Q: What is the target, and where does the binder sit on it?

A: It is a lipocalin/cytosolic fatty-acid binding domain-containing protein from Aphidius gifuensis, possibly just one domain of it. The site spans several strands and loops. Every structure and binding effect here is computed rather than measured, however believable it looks.

Q: The target sequence is: MYANTLAQIPIFEDPQISPMENFDKSQYIGDWYEIARIPNIFELGQKCSTFTYKLNERKGSLFEVITTKSEITNKIHKQIAINSPARDQPASVFNVYYAWLIKIGKLTILSTDYKNYAVKTLVTPLIGTSRLQMAWILSRNPTLSSEYHQLAEDVLRANNISPATLKPTNQIDC

The starting design, a 76-residue minibinder, is: MDEQKEIIKLMLIFMYFDLKMEEKRLEKVLKNNDDDDDDDDDDDEFYGLTLKEKKEALKAIRSFIEIIKEGYAALS

Modelled complex:
């Protein structure tokens, strides 16, 4: 945990992933609980991660608030990201800007039924051709049934992301 | 193990300084532009953001800085 909190391994080619077809932003809005994540620098030592999306109808972007609770200090942290539609890409692909200002990478919605689960991945450039790939399993509830969890893992495998690299997110005592 | 931990620490240090630079730039812009929610002239890395968005960006950047400091302390 403490010594191995970041499981991101750089990749050197664009990942082979398939963006969700016919993604409907209007059904994706609202609250999602993080069920599992590839450990990453945005969430070090954080539990109770949730994502809240609002649609900016004028720009077609999603306003994203990420809320976490520190396992160390118990402080609540809120972070903001703007998910802007990516040009000439499916509706499920976004350029992500931290706090409007810092482009952090390309976010792809891989699958969601809007009412129970979602699977998304973010690819962040590093140095040269290297990149970090992050991924998440989300749920409309603080837990996810084993059926939907298996479905989400199957989506990850189909997109060349090993479910074993995701660690459960602590959603207790939030 | 130890090598992976040191790589994470370096990434945290790099991110910390980048975020501190952005924090300082936003603080300067906000100090010079009290109640105007219009675009700022000569300080323009934040060109096109409203005053409200600049304030929210500053809060978010500060929150990320705290997360990084907490993570670094946990690895030390």
């Amino acid at each position: 945990m403490y010594a191995n909190t970041l499981a991101q391994i750089p990749i050197f080619e664009d990942p082979q992933i398939s963006p969700m077809e016919n993604f409907d932003k209007s059904q994706y809005i609202g609250d999602w609980y993080e069920i599992a994540r590839i450990p990453n620098i945005f969430e070090l030592g954080q539990k109770c991660s949730t994502f809240t999306y609002k649609l900016n109808e004028r720009k077609g972007s999603l306003f994203e608030v990420i809320t976490t609770k520190s396992e160390i200090t118990n402080k609540i942290h809120k972070q903001i990201a703007i998910n802007s539609p990516a040009r000439d890409q499916p509706a499920s692909v976004f350029n992500v800007y931290y706090a409007w200002l810092i482009k952090i990478g390309k976010l792809t919605i891989l699958s969601t039924d809007y009412k129970n689960y979602a699977v998304k991945t973010l690819v962040t450039p590093l140095i040269g051709t290297s990149r970090l790939q992050m991924a998440w399993i989300l749920s409309r509830n603080p837990t996810l049934s084993s059926e939907y969890h298996q479905l989400a893992e199957d989506v990850l495998r189909a997109n060349n992301i090993s479910p074993a690299t995701l660690k459960p997110t602590n959603q207790i005592d939030c | 193990m130890d090598e992976q931990k040191e790589i994470i620490k370096l990434m945290l240090i790099f991110m910390y300084f980048d975020l501190k630079m952005e924090e300082k730039r936003l603080e300067k812009v906000l100090k010079n532009n009290d109640d105007d929610d219009d675009d700022d002239d000569d300080d323009d890395e934040f060109y096109g953001l409203t005053l409200k968005e600049k304030k929210e960006a500053l809060k978010a950047i500060r929150s990320f800085i705290e997360i990084i400091k907490e993570g670094y302390a946990a690895l030390s």

How do the two meet?

A: Two binder helices and a loop between them face the target. The target offers hydrophobic side chains, including I41, F42, L44, Y98, W100 and L101, and polar ones such as Q46, S70, H77 and Q79. Each step mutates the baseline, meaning the best design so far.

Q: The first step changes F to A at position 64 and E to D at position 70, both in helix 2. F64 rests against target F42 and Y98, while E70 hydrogen-bonds to target Q46, S70, T73 and H77. Would this variant be a stronger or a weaker candidate for binding?

A: Much weaker, the prediction suggests, so the baseline stays. The binder cannot be placed reliably, which leaves no new contacts to interpret, and this step cannot separate the two mutations.

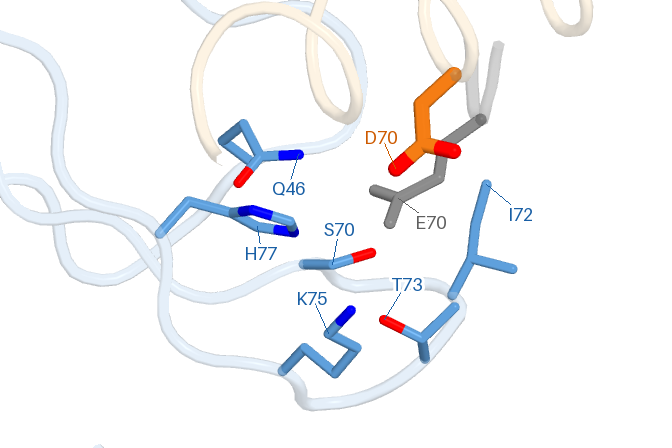
E to D at position 70 near target Q46, S70, T73 and H77, with the old side chain gray, the new one orange and target residues blue. Throughout, dashed lines are the polar contacts of just the one model drawn; the description keeps to bonds found in a majority of the models.

Q: Next is L to R at position 19 in helix 1, where the leucine grazes target I102. Is binding enhanced?

A: No, predicted binding is greatly diminished, and the mutation is dropped. The arginine lies against target I102 and binder E22 reaches target L101, but binder L12 loses target I41 and binder L26 loses target L101. A long, charged side chain probably suits this hydrophobic patch poorly and disturbs the helix's fit.

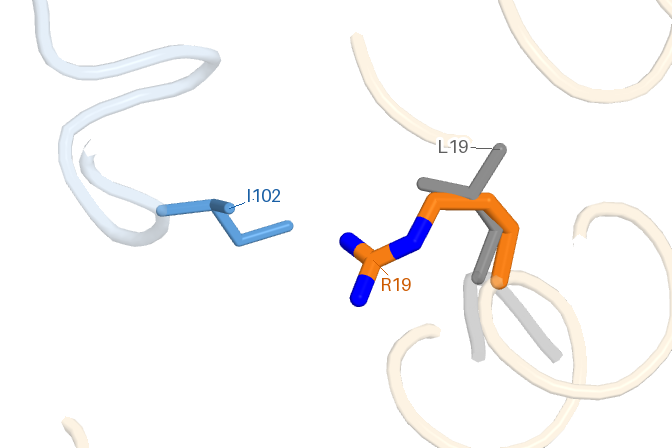
L to R at position 19, beside target I102.

Q: Binder D42, in the loop, has no lasting contact with the target. Say whether D to M at position 42 raises binding.

A: It doesn't; predicted binding is about flat, and the aspartate stays. Methionine finds no steady partner either, which may explain the indifference, although binder L26 loses target L101.

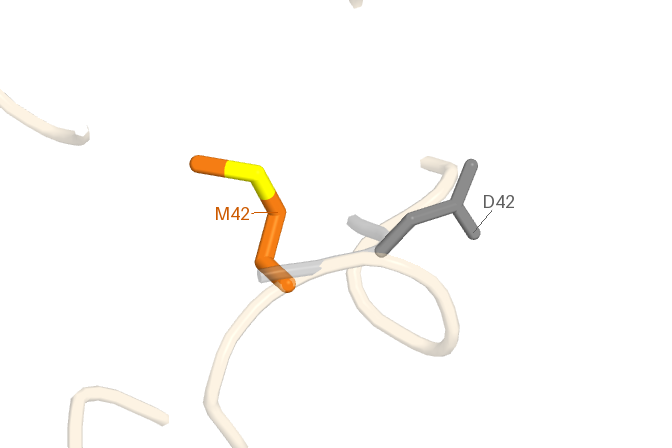
D to M at position 42, with no target residue near enough to draw.

Q: The binder's loop residue L49 leans on target W100 and L101. Does L to F at position 49 weaken or strengthen the association?

A: It weakens it in the model, so leucine is kept. The ring touches the same pair and binder F64 gains target Q79, but binder F46 loses target L101. The bulkier side chain may crowd the loop.

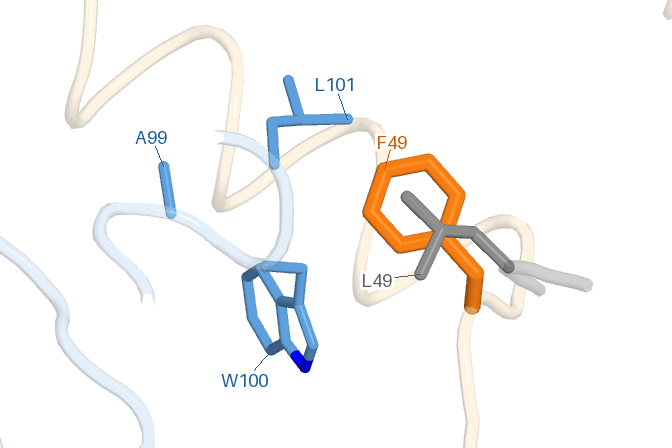
L to F at position 49, with target A99, W100 and L101.

Q: Now take L to Y at position 12 with E to Q at position 70. L12, in helix 1, touches target I41 and L44, and E70 has the hydrogen bonds already described. How would the pair change engagement with the target?

A: It weakens predicted engagement, and neither is kept. The tyrosine retains the leucine's partners, while the glutamine bonds only to target S70. Binder M11 gains target L126 and L132, binder L19 gains target Y98, and binder I8 loses target L6. The reduced polar network or the larger ring could be responsible.

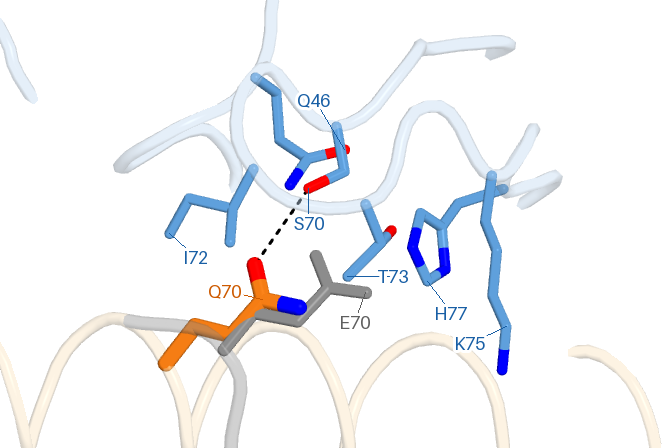
E to Q at position 70, near target Q46, S70, T73 and H77.

Q: Binder Q4, early in helix 1, only brushes target N4 and L6. Is Q to Y at position 4 a gain-of-affinity mutation?

A: No, computed affinity is essentially unchanged, and the baseline stands. The tyrosine settles against target T5 and I9, and binder A60 against target Y98, while binder I8 loses target L6. The gains and the loss may offset each other.

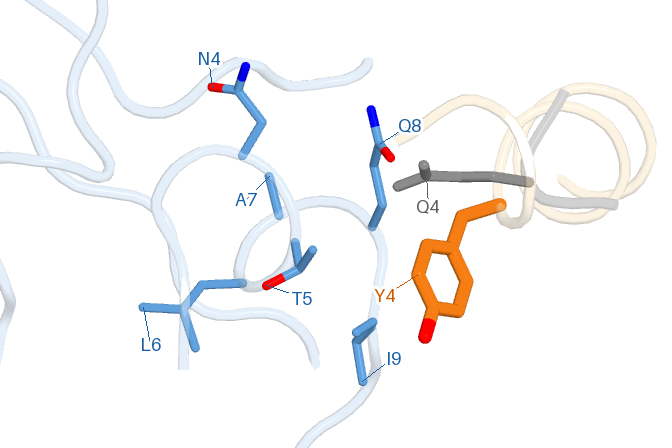
Q to Y at position 4, alongside target N4 through I9.

Q: In the binder's loop, F46 contacts target L101. Would F to Y at position 46 make a stronger or a weaker candidate?

A: Neither; the prediction is about equivalent, and phenylalanine stays. The tyrosine only skims target L101, but binder Y47 takes up that contact, perhaps compensating. Binder M11 again gains target L126 and L132, and binder I8 loses target L6.

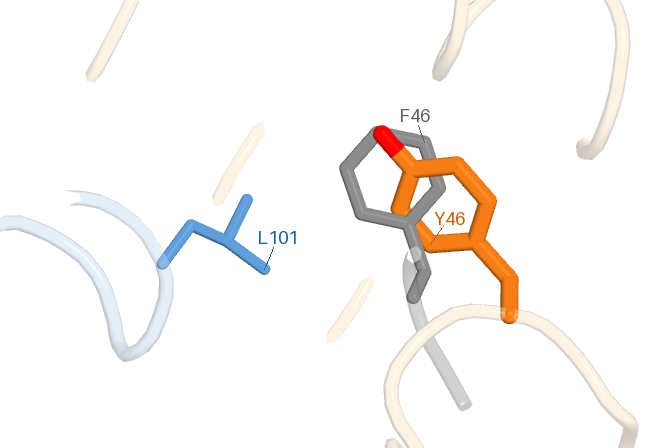
F to Y at position 46, beside target L101.

Q: Binder E53, in helix 2, lies against target W100. Is binding enhanced by E to F at position 53?

A: No, it is predicted to diminish, so glutamate remains. The ring still meets target W100, but binder L49 loses that residue, binder F46 loses target L101, and binder A60 loses target I80. Two aromatic rings can pair well, yet this one seems to displace its neighbours.

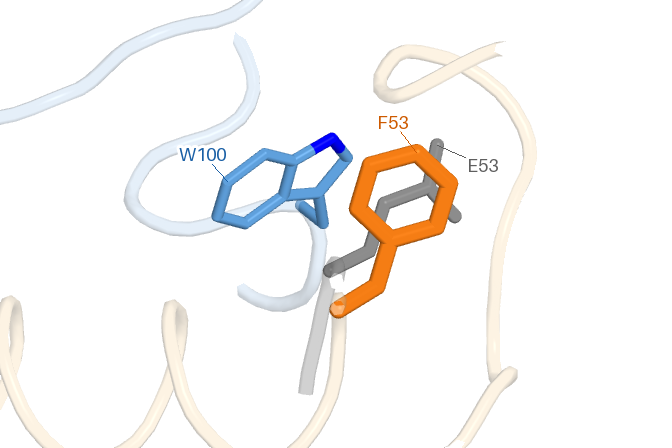
E to F at position 53, beside target W100.

Q: Binder A60, in helix 2, touches target I80 and makes a backbone hydrogen bond to target Y98. Say whether A to S at position 60 raises binding.

A: It does in the prediction, and this becomes the baseline. Serine keeps the backbone bond, sits against target Q79, and adds hydrogen bonds to target Y98 and the backbone of target I80. Binder S63, F64 and I67 gain packing with target H77, I41 and L44 respectively, though binder E70 loses its bond to target T73. The small hydroxyl probably satisfies polar groups on the strands without needing much room.

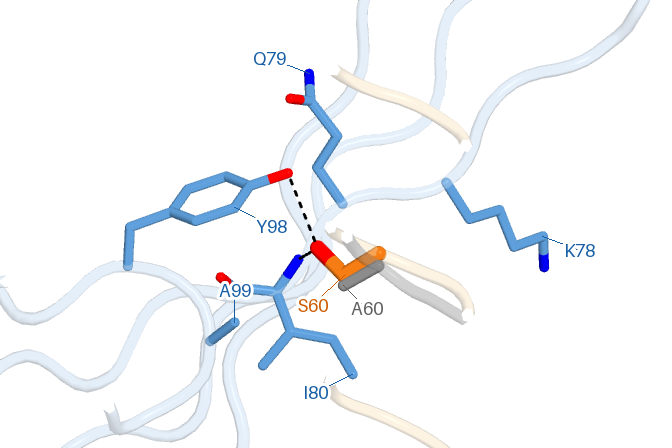
A to S at position 60, among target K78, Q79, I80, Y98 and A99.

Q: Next door, binder K59 makes only glancing contact with target K78. Does K to E at position 59 weaken or strengthen the association?

A: It does neither in the model, and lysine stays. The glutamate also hardly reaches target K78, while binder E56 gains target I80. Opposite charges could attract, but no salt bridge appears.

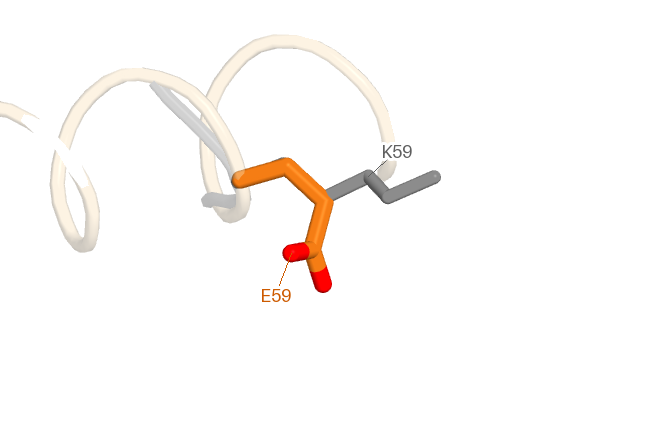
K to E at position 59, with no target residue within drawing range.

Q: Binder F64 now rests against target I41, F42 and Y98. How would F to N at position 64 change engagement?

A: It weakens modelled engagement and is discarded. Asparagine touches target Q79 and Y98 but leaves I41 and F42. Binder M15, S60 and I61 gain contacts, while binder L26, S63 and I67 lose some. A polar amide may be costly to bury beside this hydrophobic patch without a hydrogen-bond partner.

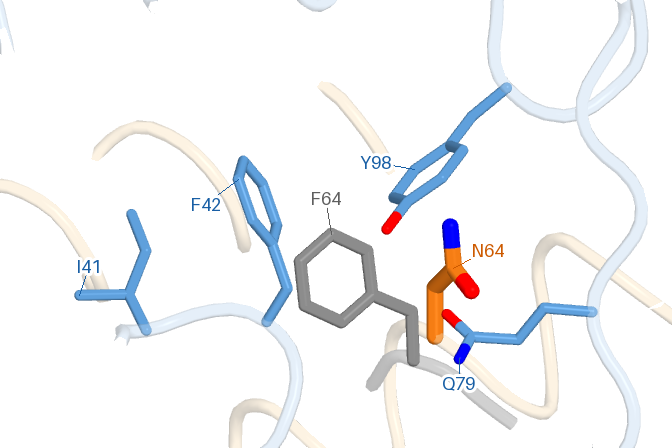
F to N at position 64, with target I41, F42, Q79 and Y98.

Q: Back in the loop, binder L49 still contacts target W100 and L101. Is L to I at position 49 a gain-of-affinity mutation?

A: No, expected affinity is about the same, so leucine remains. Isoleucine holds target W100, but both it and binder F46 lose target L101. Since F46 loses that contact harmlessly here, the earlier phenylalanine penalty more likely reflects size or shape.

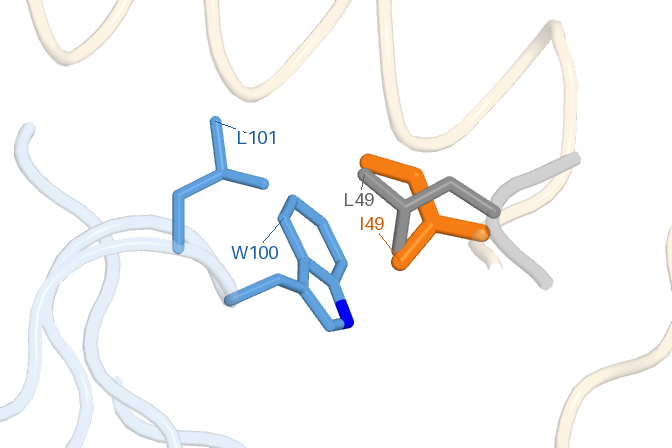
L to I at position 49, beside target W100 and L101.

Q: In this baseline, binder E70 hydrogen-bonds to target Q46 and S70. Would E to D at position 70, alone, make a stronger or a weaker candidate?

A: Neither; it seems equivalent in the prediction, and glutamate stays. The shorter aspartate merely grazes target S70, I72 and T73, and binder L26 loses target L101. Those hydrogen bonds therefore look dispensable. That points toward the alanine at position 64 in the first step, although the baseline differs.

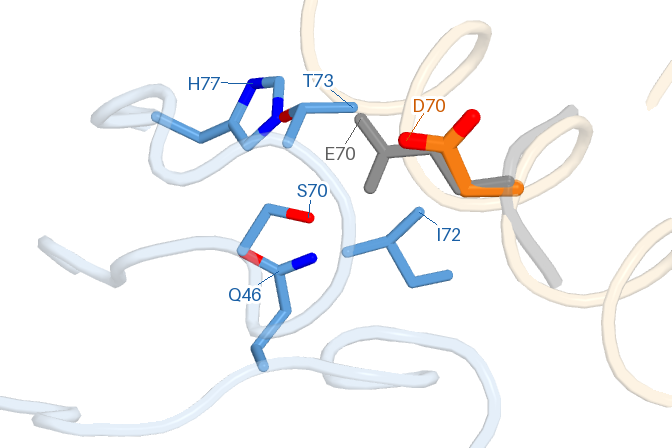
E to D at position 70, near target Q46, S70, I72, T73 and H77.

Q: Now comes D to Y at position 18 with F to G at position 64. D18, in helix 1, has no stable target contact, while F64 touches target I41, F42 and Y98. Is binding enhanced?

A: Yes, predicted binding is enhanced, and both mutations enter the baseline. The tyrosine lies against target I102, while the glycine scarcely meets target Q79 and Y98. Binder I8, M15 and I61 gain target A7, F42 and A99 respectively. Binder L12 and I67 lose target L44, and binder S63 loses its packing with target H77.

The tyrosine may add a hydrophobic anchor, while glycine may let the helices settle without burying an amide. Neither is tested alone, so neither can take the credit.

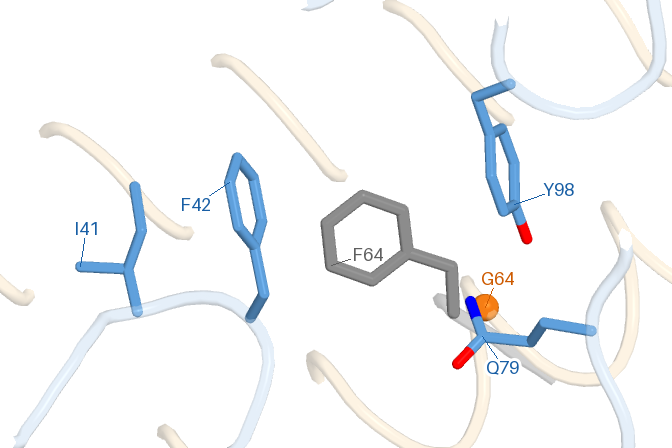
F to G at position 64, with target I41, F42, Q79 and Y98.

Q: Binder A73, late in helix 2, lightly brushes target I72. Say whether A to R at position 73 raises binding.

A: It doesn't; computed binding is roughly flat, and alanine stays. Arginine only skims target I72 and T73, and binder I8 picks up target L6. The position is probably too peripheral to matter much.

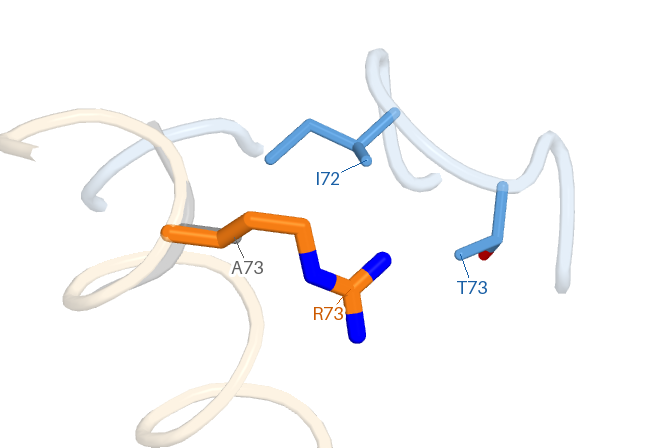
A to R at position 73, near target I72 and T73.

Q: Which design is best overall?

A: The one carrying D to Y at position 18, A to S at position 60 and F to G at position 64. It is predicted to be far better than the start, with a confidently modelled interface. Its sequence is: MDEQKEIIKLMLIFMYFYLKMEEKRLEKVLKNNDDDDDDDDDDDEFYGLTLKEKKEALKSIRSGIEIIKEGYAALS

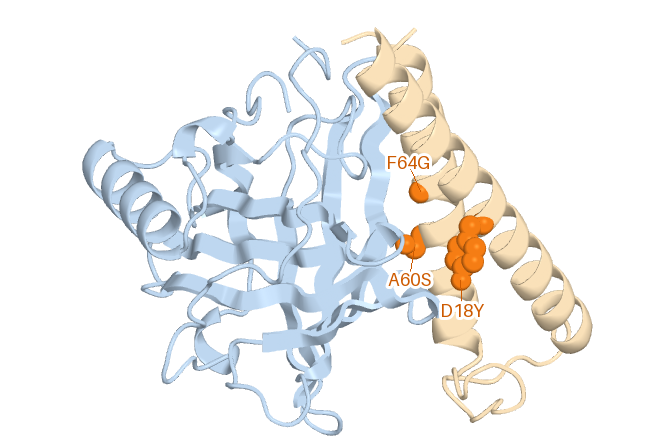
The whole final complex, with the target pale blue, the binder pale orange and the side chains that differ from the start as orange spheres.

Q: So what does this target want from a binder?

A: The predictions most clearly favor a small hydroxyl side chain at binder position 60, bonding to target Y98 and the backbone of target I80. They also favor tyrosine at 18, against target I102, together with glycine at 64.

Hydrophobic contacts carry much of the remaining modelled interface. Binder M15 covers target I41 and F42, binder L19 meets target Y98, and binder L26, F46, Y47, L49, A57 and I61 surround target A99 through L101. Along the polar stretch, binder S63 bonds to the backbone of target K78, and binder I67 and E70 meet target Q46 and H77, though position 70 tolerates aspartate alongside the serine at 60.

The predictions disfavor arginine at binder position 19, phenylalanine at 49 or 53, and asparagine at 64, with alanine there also suspect. Around target W100, they favor keeping leucine or isoleucine at 49 and glutamate at 53 over adding aromatic bulk.